Residue replacements in a minibinder against Flavobacterium TonB

The target was the energy transducer TonB from Flavobacterium sp., and the sequence used may be one domain of the protein. Its modelled binding site combined a largely hydrophobic N-terminal helix with neighbouring strands and loops of mixed polar and nonpolar character.

Target sequence: MKKSITLLILFFSLITLGQNEKINQLNKENQKTGFWKLISKDGNIEITSTFLDGKYVSNTQYYKNKKLVASYNNELNELLIINDSVSTKAKFLMNEDSSRTLINIDDSEIDEGISNYFYSFSEMEPLYEGGMENLYFFVARNLSIGNFYGKLRIQFSVDPNGFVHNVELIEGNNTKIEKEAKKVFQKIPRWQPGHKNGVFKDTTLIFPLTFN

Starting design, a helical minibinder of 93 residues: SEELKEALKEQWEIIKFYLGSEKNEKLFIKSIAKIFKNAKGLNPEAKKVLKQLKEVYEEIEEVIEEDEEEDEELEEFKEFVKEFYEEIKEVLE

Predicted complex (target, then binder):
């Protein structure tokens, strides 16, 4: 009946209540809160979670072209991968170096086809609004280089909340330019953070510039 | 009716699947209540949510009373809706 469907409409509208209060928010203590949605560059992949004061209050849901394709319970380490009419129960093996390896829930080796399928929608690099081209224009417009001639490589990190940090000039050998680069990168607004193997992650990027 | 019973159970299964655990069910309810508590401009929407939760609760209860067999899943759903209702009601008081 239409009445019984009304609760699902309500429920999903409440999941997006943070969208009325803006999504991807942090509270005053810089902990994730409310509804979070990561969207791939081409818009075809979405990864969603809901938080209360930095703690998950939902599974992580993976969508490909608006269709649910995986669900991860991070507390239980239980992953359901949905490929057409076939479902696979999996988990992450926690390696000593803090990396994660995808395996079947029964500790057997996961099928390579299933693994490749999962990784086709589950890994997201940090995303700057409007893409790297917009970052290039922002940096080029704001970075004072004087008469510098040659190559610059600026290394920086995007933390699990999307903040830029650890800015270094790794090619260009110019302390004045490095100081200017740090100032410019401090003005960069928060990014969409990276996500891999069921977690938000700190990601190091290199921004190359050449001046001829 | 049996059609209504099946629809209610299907809704609950979808909600449980999304949330993933009973702990998350309680934390989700508190998260929504906190949003309403911190955003007084949303009080009309909170009142609308209360009305809808009450209607769903009564619908579930009616199905349970009509059903000759005990249904653990419908009782779970009823408790979820009741808890949700009480948390939102507290925000508005």
């Amino acid at each position: 009946m239409k009445k019984s469907i009304t609760l699902l409409i309500l429920f999903f509208s409440l999941i997006t209540l943070g969208q009325n209060e803006k999504i991807n928010q942090l509270n005053k203590e810089n902990q994730k809160t409310g509804f979070w949605k990561l969207i791939s560059k081409d818009g075809n992949i979405e990864i969603t979670s809901t938080f209360l004061d930095g703690k998950y209050v939902s599974n992580t849901q993976y969508y490909k072209n608006k269709k649910l394709v995986a669900s991860y319970n991070n507390e239980l380490n239980e992953l359901l991968i949905i490929n057409d009419s076939v479902s696979t129960k999996a988990k992450f093996l926690m390696n000593e170096d803090s990396s994660r390896t995808l395996i079947n829930i029964d500790d057997s080796e996961i099928d390579e086809g299933i693994s490749n399928y999962f990784y086709s929608f589950s890994e997201m690099e940090p995303l700057y609004e409007g893409g790297m081209e917009n970052l290039y224009f922002f940096v080029a417009r704001n970075l004072s280089i004087g008469n510098f001639y040659g190559k610059l490589r600026i290394q920086f990190s995007v933390d699990p909340n999307g903040f830029v940090h650890n800015v270094e000039l790794i090619e260009g050998n110019n302390t004045k330019i490095e100081k200017e680069a740090k100032k410019v990168f401090q003005k960069i607004p928060r990014w969409q953070p990276g996500h891999k193997n069921g977690v938000f992650k700190d990601t190091t990027l290199i921004f190359p510039l050449t001046f001829n | 009716s049996e059609e209504l019973k099946e629809a209610l159970k299907e809704q609950w299964e979808i909600i449980k699947f999304y949330l993933g655990s009973e702990k998350n069910e309680k934390l989700f309810i508190k998260s929504i209540a906190k949003i309403f508590k911190n955003a007084k401009g949303l009080n009309p929407e909170a009142k609308k949510v209360l009305k809808q939760l009450k209607e769903v609760y009564e619908e579930i209860e009616e199905v349970i009373e009509e059903d000759e067999e005990e249904d653990e899943e419908l009782e779970e759903f009823k408790e979820f809706v009741k808890e949700f209702y009480e948390e939102i009601k507290e925000v508005l008081e």

No affinities were measured, so all structures and binding outcomes here are predictions. Each mutant was made from, and compared with, the working design, meaning the best design up to that point.

L19F, in the binder's first helix, was predicted to weaken binding greatly. L19 had rested against target F11, and with phenylalanine there the binder could not be placed reliably. Both side chains are hydrophobic, so the size or shape of the ring was the likely problem.

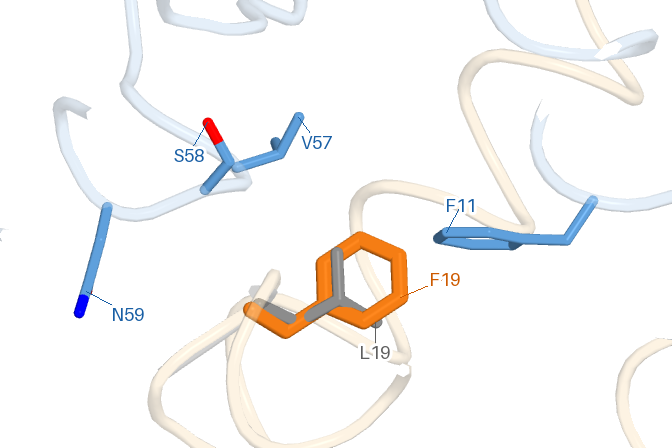
L19F beside target F11, V57, S58 and N59, with the old side chain gray, the new one orange and target residues blue. Throughout, dashed lines are the polar contacts of just the one model drawn; the text goes by what most predictions agree on, which may be fewer bonds.

L42G, in the third helix, gave a far poorer predicted binder. L42 had only grazed target L17, yet the mutant had no dependable bound arrangement. So slight a contact hardly explains the result, and glycine may instead have destabilized the binder's own fold.

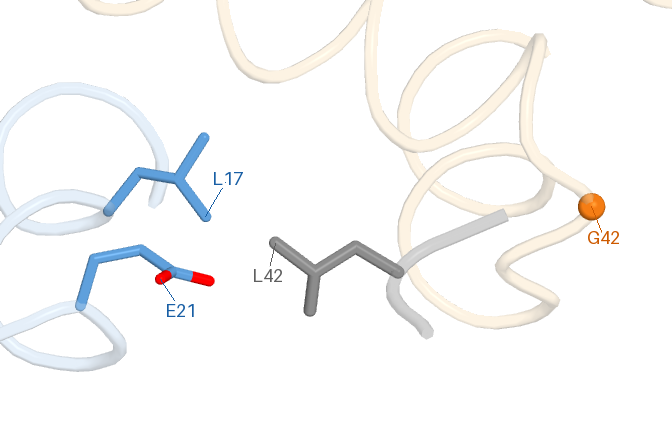
L42G overlaid on the starting design's pose, with target L17 and E21.

With V56G, also in the third helix, predicted affinity increased, and this mutant became the working design. Glycine gave up most of the valine's contact with target L7. Meanwhile, binder Q11 reached target I5, binder V49 met target L10, and the backbone of binder F17 hydrogen-bonded to target N59. Removing the branched side chain may have let the target helix settle more comfortably.

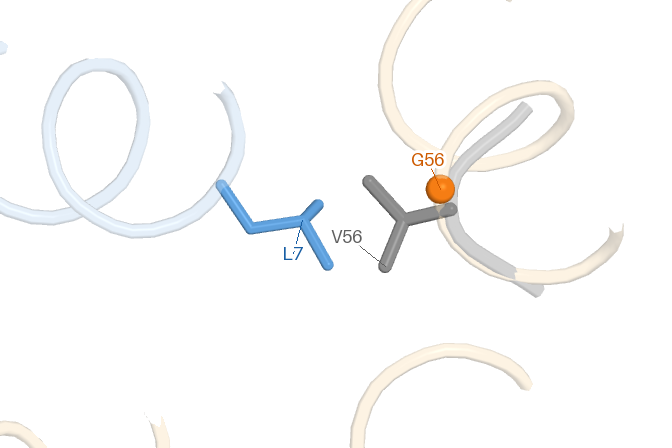
V56G beside target L7.

I35Y, in the second helix, was predicted to be tolerated, but brought no gain and was not kept. Tyrosine preserved the isoleucine's contact with target L17 and extended to target G18, an addition that apparently counted for little.

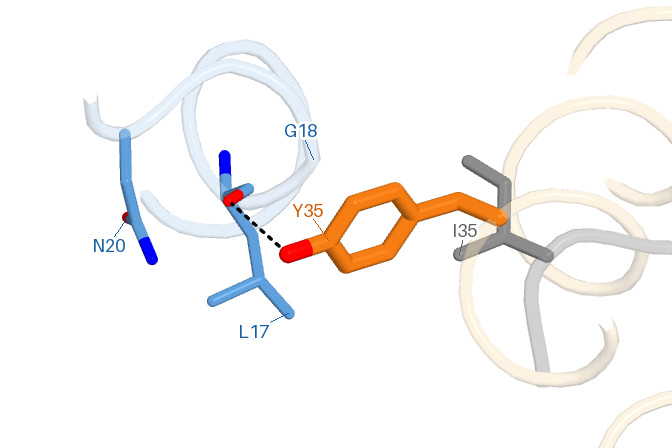
I35Y with target L17, G18 and N20.

The L19R mutant was far less likely to bind, by the model. Leucine had lain against target F11, whereas arginine yielded no credible complex. A long, charged side chain probably suited this nonpolar spot badly.

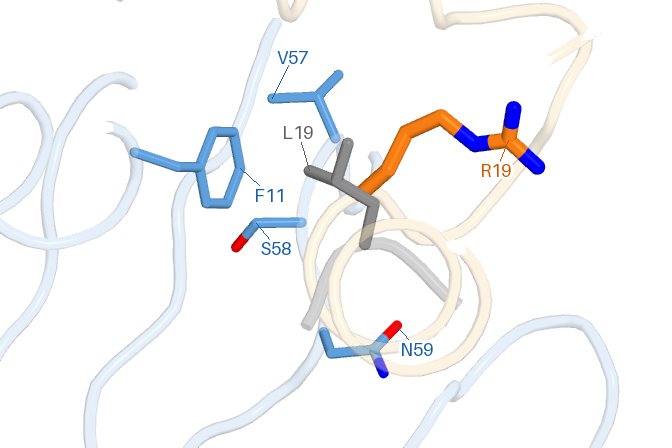
L19R near target F11, V57, S58 and N59.

F17H, in the first helix, was predicted to be very damaging. The backbone hydrogen bond to target N59 survived, but the phenylalanine's contacts with target L68, S71 and L80 disappeared. The smaller, more polar histidine ring presumably could not cover this partly hydrophobic strand surface.

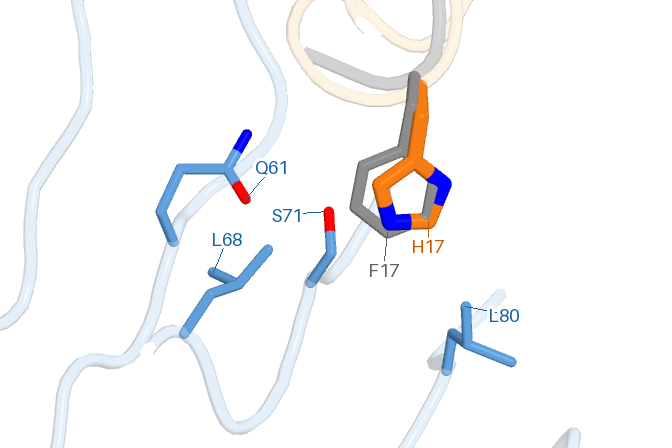
F17H with target Q61, L68, S71 and L80.

A7D, in the first helix, was predicted to strengthen binding greatly and joined V56G in the working design. Alanine had only brushed target S4, and aspartate made no lasting target contact, so direct interactions did not explain the gain. Elsewhere, binder K23 regained a salt bridge to target E75, and binder L27 and F28 met target L52 and F35, respectively, while binder F17, I32 and I35 lost contacts with target L68, L14 and L17. The aspartate may have acted indirectly, shifting how the binder sat.

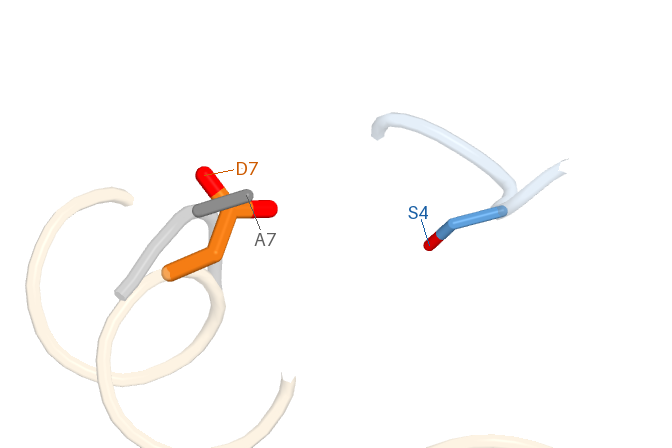
A7D beside target S4.

Q11M, in the first helix, decreased predicted affinity sharply. Glutamine had hydrogen-bonded to the backbone of target L7 and L8, at the start of the target helix. Methionine touched target S4, I5 and L8 but lacked the amide needed for those bonds. Backbone groups at a helix end often need polar partners, which probably made nonpolar contact a poor substitute.

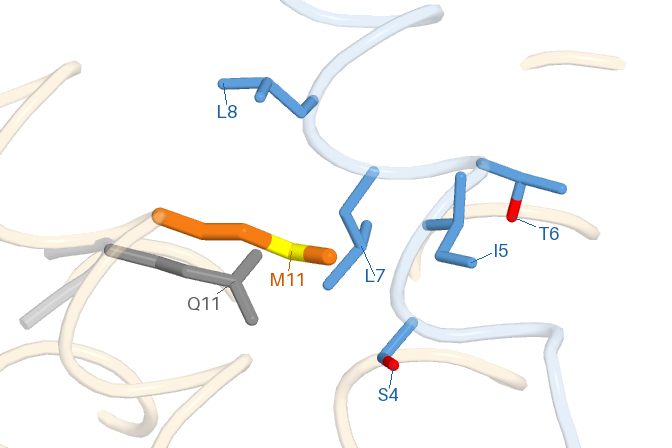
Q11M with target S4, I5, T6, L7 and L8.

L19Q made a much poorer predicted binder. Glutamine still touched target F11, but binder L27 lost target L52, and binder F28 lost target F35 and T50. Together with the phenylalanine and arginine results, this suggested that position 19 needed both the shape and the nonpolar character of leucine.

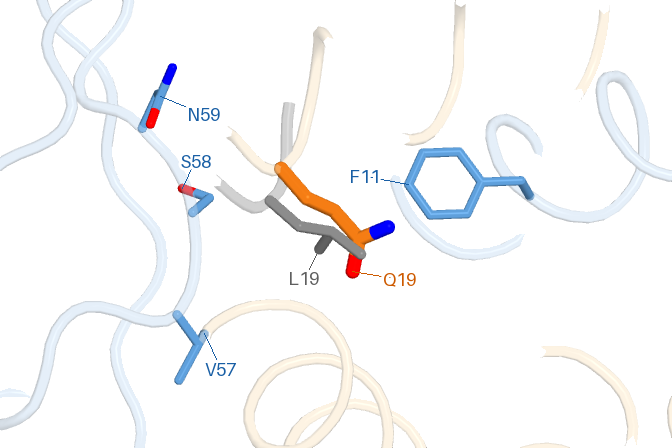
L19Q near target F11, V57, S58 and N59.

K23N, in the second helix, left predicted affinity about level and was not adopted. The lysine's salt bridge to target E75 vanished, and asparagine found no stable partner. Charge pairs exposed to water often contribute little, which may have been the case here.

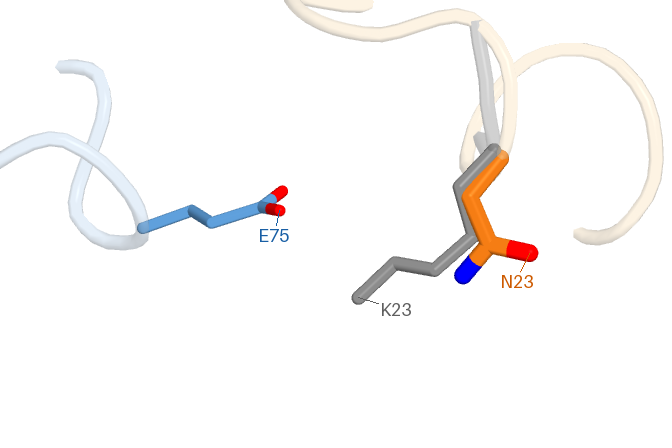
K23N beside target E75.

L19F, now on the design carrying A7D+V56G, was again predicted to be highly damaging. This time the contacts could be read: phenylalanine lost the leucine's hold on target F11 and only skimmed target V57, S58 and N59. The ring seemed unable to fit where leucine had sat.

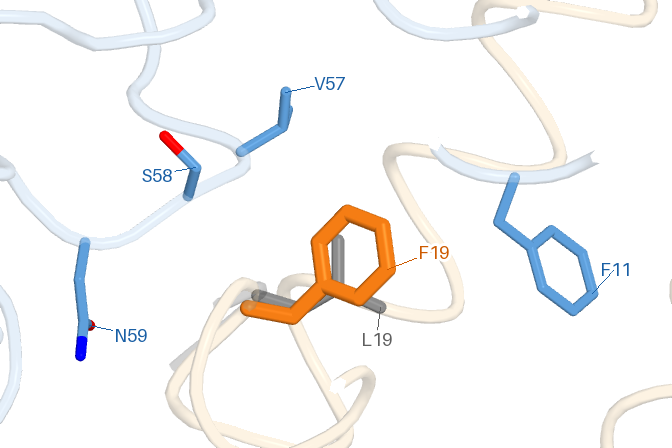
L19F with target F11, V57, S58 and N59.

F17H, on the same background, left the design far less likely to bind, by the model. Histidine retained the backbone bond to target N59 but gave up target S71 and L80. Because F17 no longer touched target L68 in this working design, the repeat pointed to the remaining side-chain contacts as important in their own right.

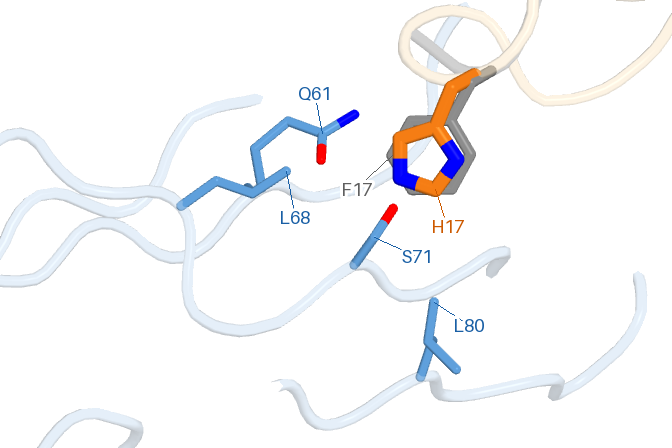
F17H near target Q61, L68, S71 and L80.

F28L, in the second helix, was predicted to weaken binding. Phenylalanine had spanned target F11 and I15 on the helix, F35 and T50 on the strands, and V57 in a loop. Leucine no longer reached target I15 or F35, and binder Y18 lost its backbone hydrogen bond to target Q61. The broader aromatic side chain apparently filled this junction better.

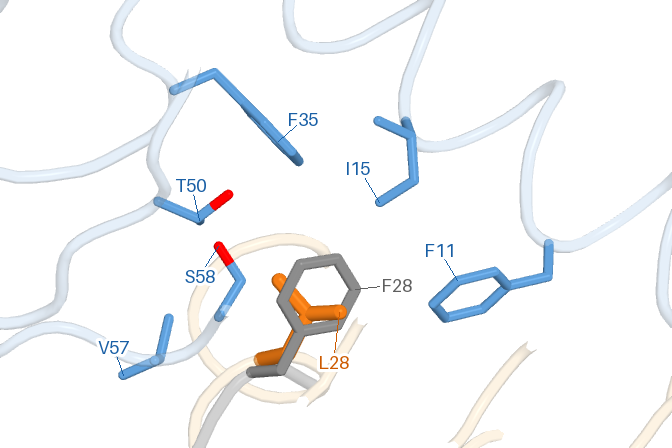
F28L among target F11, I15, F35, T50, V57 and S58.

The E62Q mutant, altered in the third helix, was about as likely to bind, by the model, and was set aside. Glutamate had made only marginal contact with target K2 and glutamine made no steady contact, so there was probably little to lose by removing the charge.

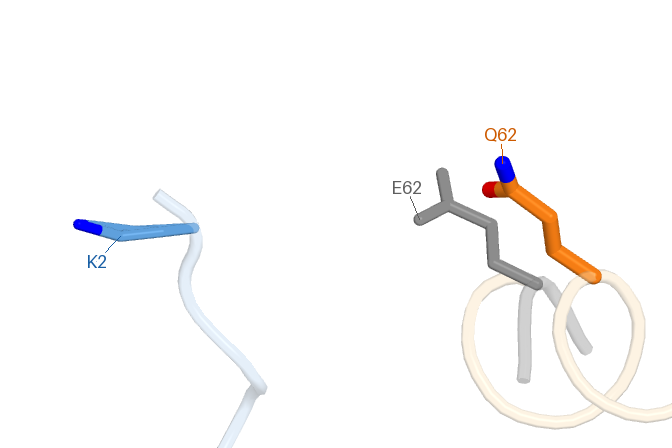
E62Q beside target K2.

With Q52F, in the third helix, predicted affinity decreased steeply. Phenylalanine kept the glutamine's contact with target L10 and added target T6, but binder L27 parted from target L52, and binder F28 from target F35 and T50. The bulky ring may have gained local contact by displacing the rest of the interface.

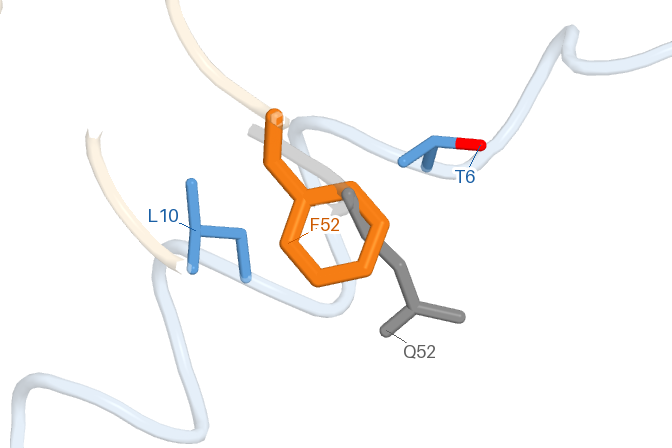
Q52F with target T6 and L10.

Y18G, in the first helix, produced a far poorer predicted binder. Tyrosine had nestled against target F11, F12, I15, S58 and Q61, while its backbone hydrogen-bonded to target N59 and Q61. With glycine, no trustworthy complex emerged. Losing the ring probably emptied a central part of the interface, and the added flexibility may have loosened the backbone bonds too.

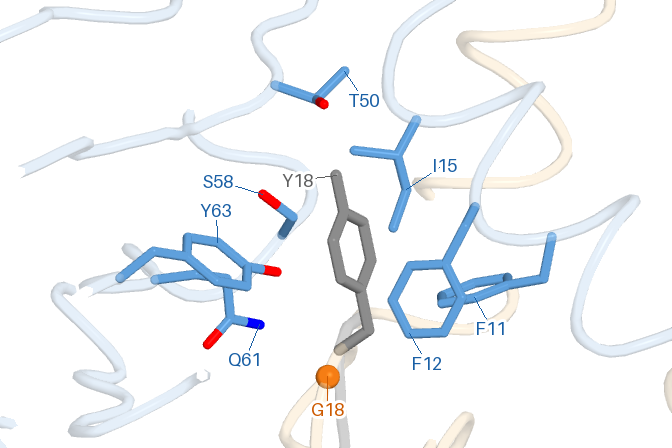
Y18G among target F11, F12, I15, T50, S58, Q61 and Y63.

G41H, in the third helix, was predicted to be advantageous and was carried into the working design. Glycine had no persistent target contact, whereas histidine hydrogen-bonded to target E21. Binder E55 also reached target I5, while binder S31 lost target L52. The new polar link plausibly helped secure the far end of the target helix.

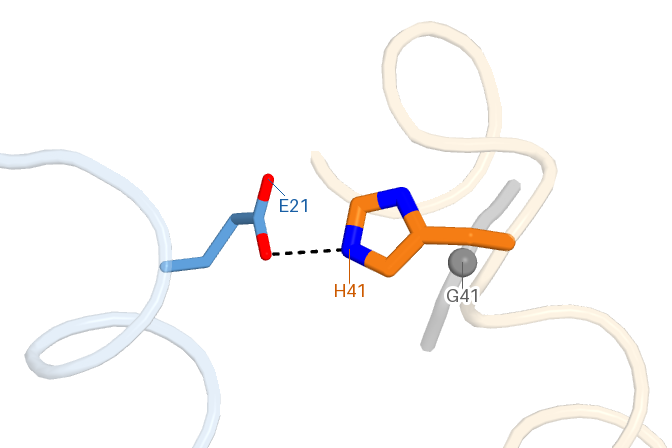
G41H beside target E21.

Q52E was predicted to be tolerated, with too little change to displace the working design. Glutamate lay against target L10 as glutamine had. Set beside Q52F, this suggested that the position was more sensitive to aromatic bulk than to negative charge.

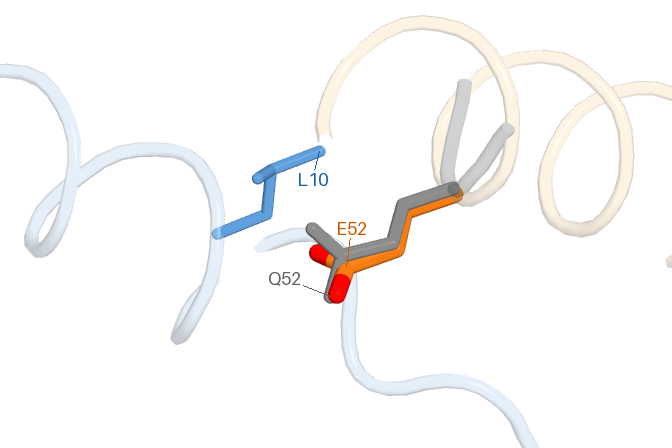
Q52E beside target L10.

The best design overall was A7D+G41H+V56G, a far better predicted binder than the start, with a confidently modelled interface.

Final sequence: SEELKEDLKEQWEIIKFYLGSEKNEKLFIKSIAKIFKNAKHLNPEAKKVLKQLKEGYEEIEEVIEEDEEEDEELEEFKEFVKEFYEEIKEVLE

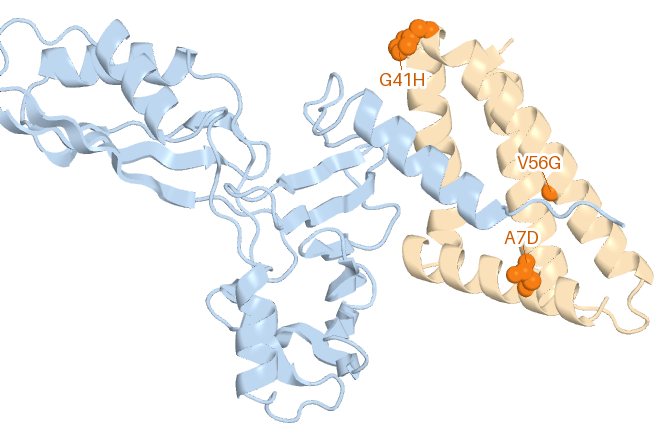
The whole final complex, with the target pale blue, the binder pale orange and the A7D+G41H+V56G replacements marked by orange spheres.

The predictions favored a binder that laid hydrophobic side chains across both the target helix and the adjoining strands. Binder Y18 and F28 supplied large aromatic rings between the two, F17 a nonpolar ring against target S71 and L80, and L19 a leucine-shaped fit at target F11. Polar side chains suited the ends of the target helix, with binder Q11 bonding to the backbone of target L7 and L8, and binder H41 to target E21. Glycine was preferred to valine at binder position 56, and aspartate to alanine at position 7, the latter without a clear contact explanation. Binder positions 23, 35 and 62 accepted the replacements tried, and position 52 took glutamine or glutamate. The model argued against phenylalanine at binder positions 19 and 52, polar or charged side chains at 19, histidine at 17, methionine at 11, leucine at 28, and glycine at 18 or 42.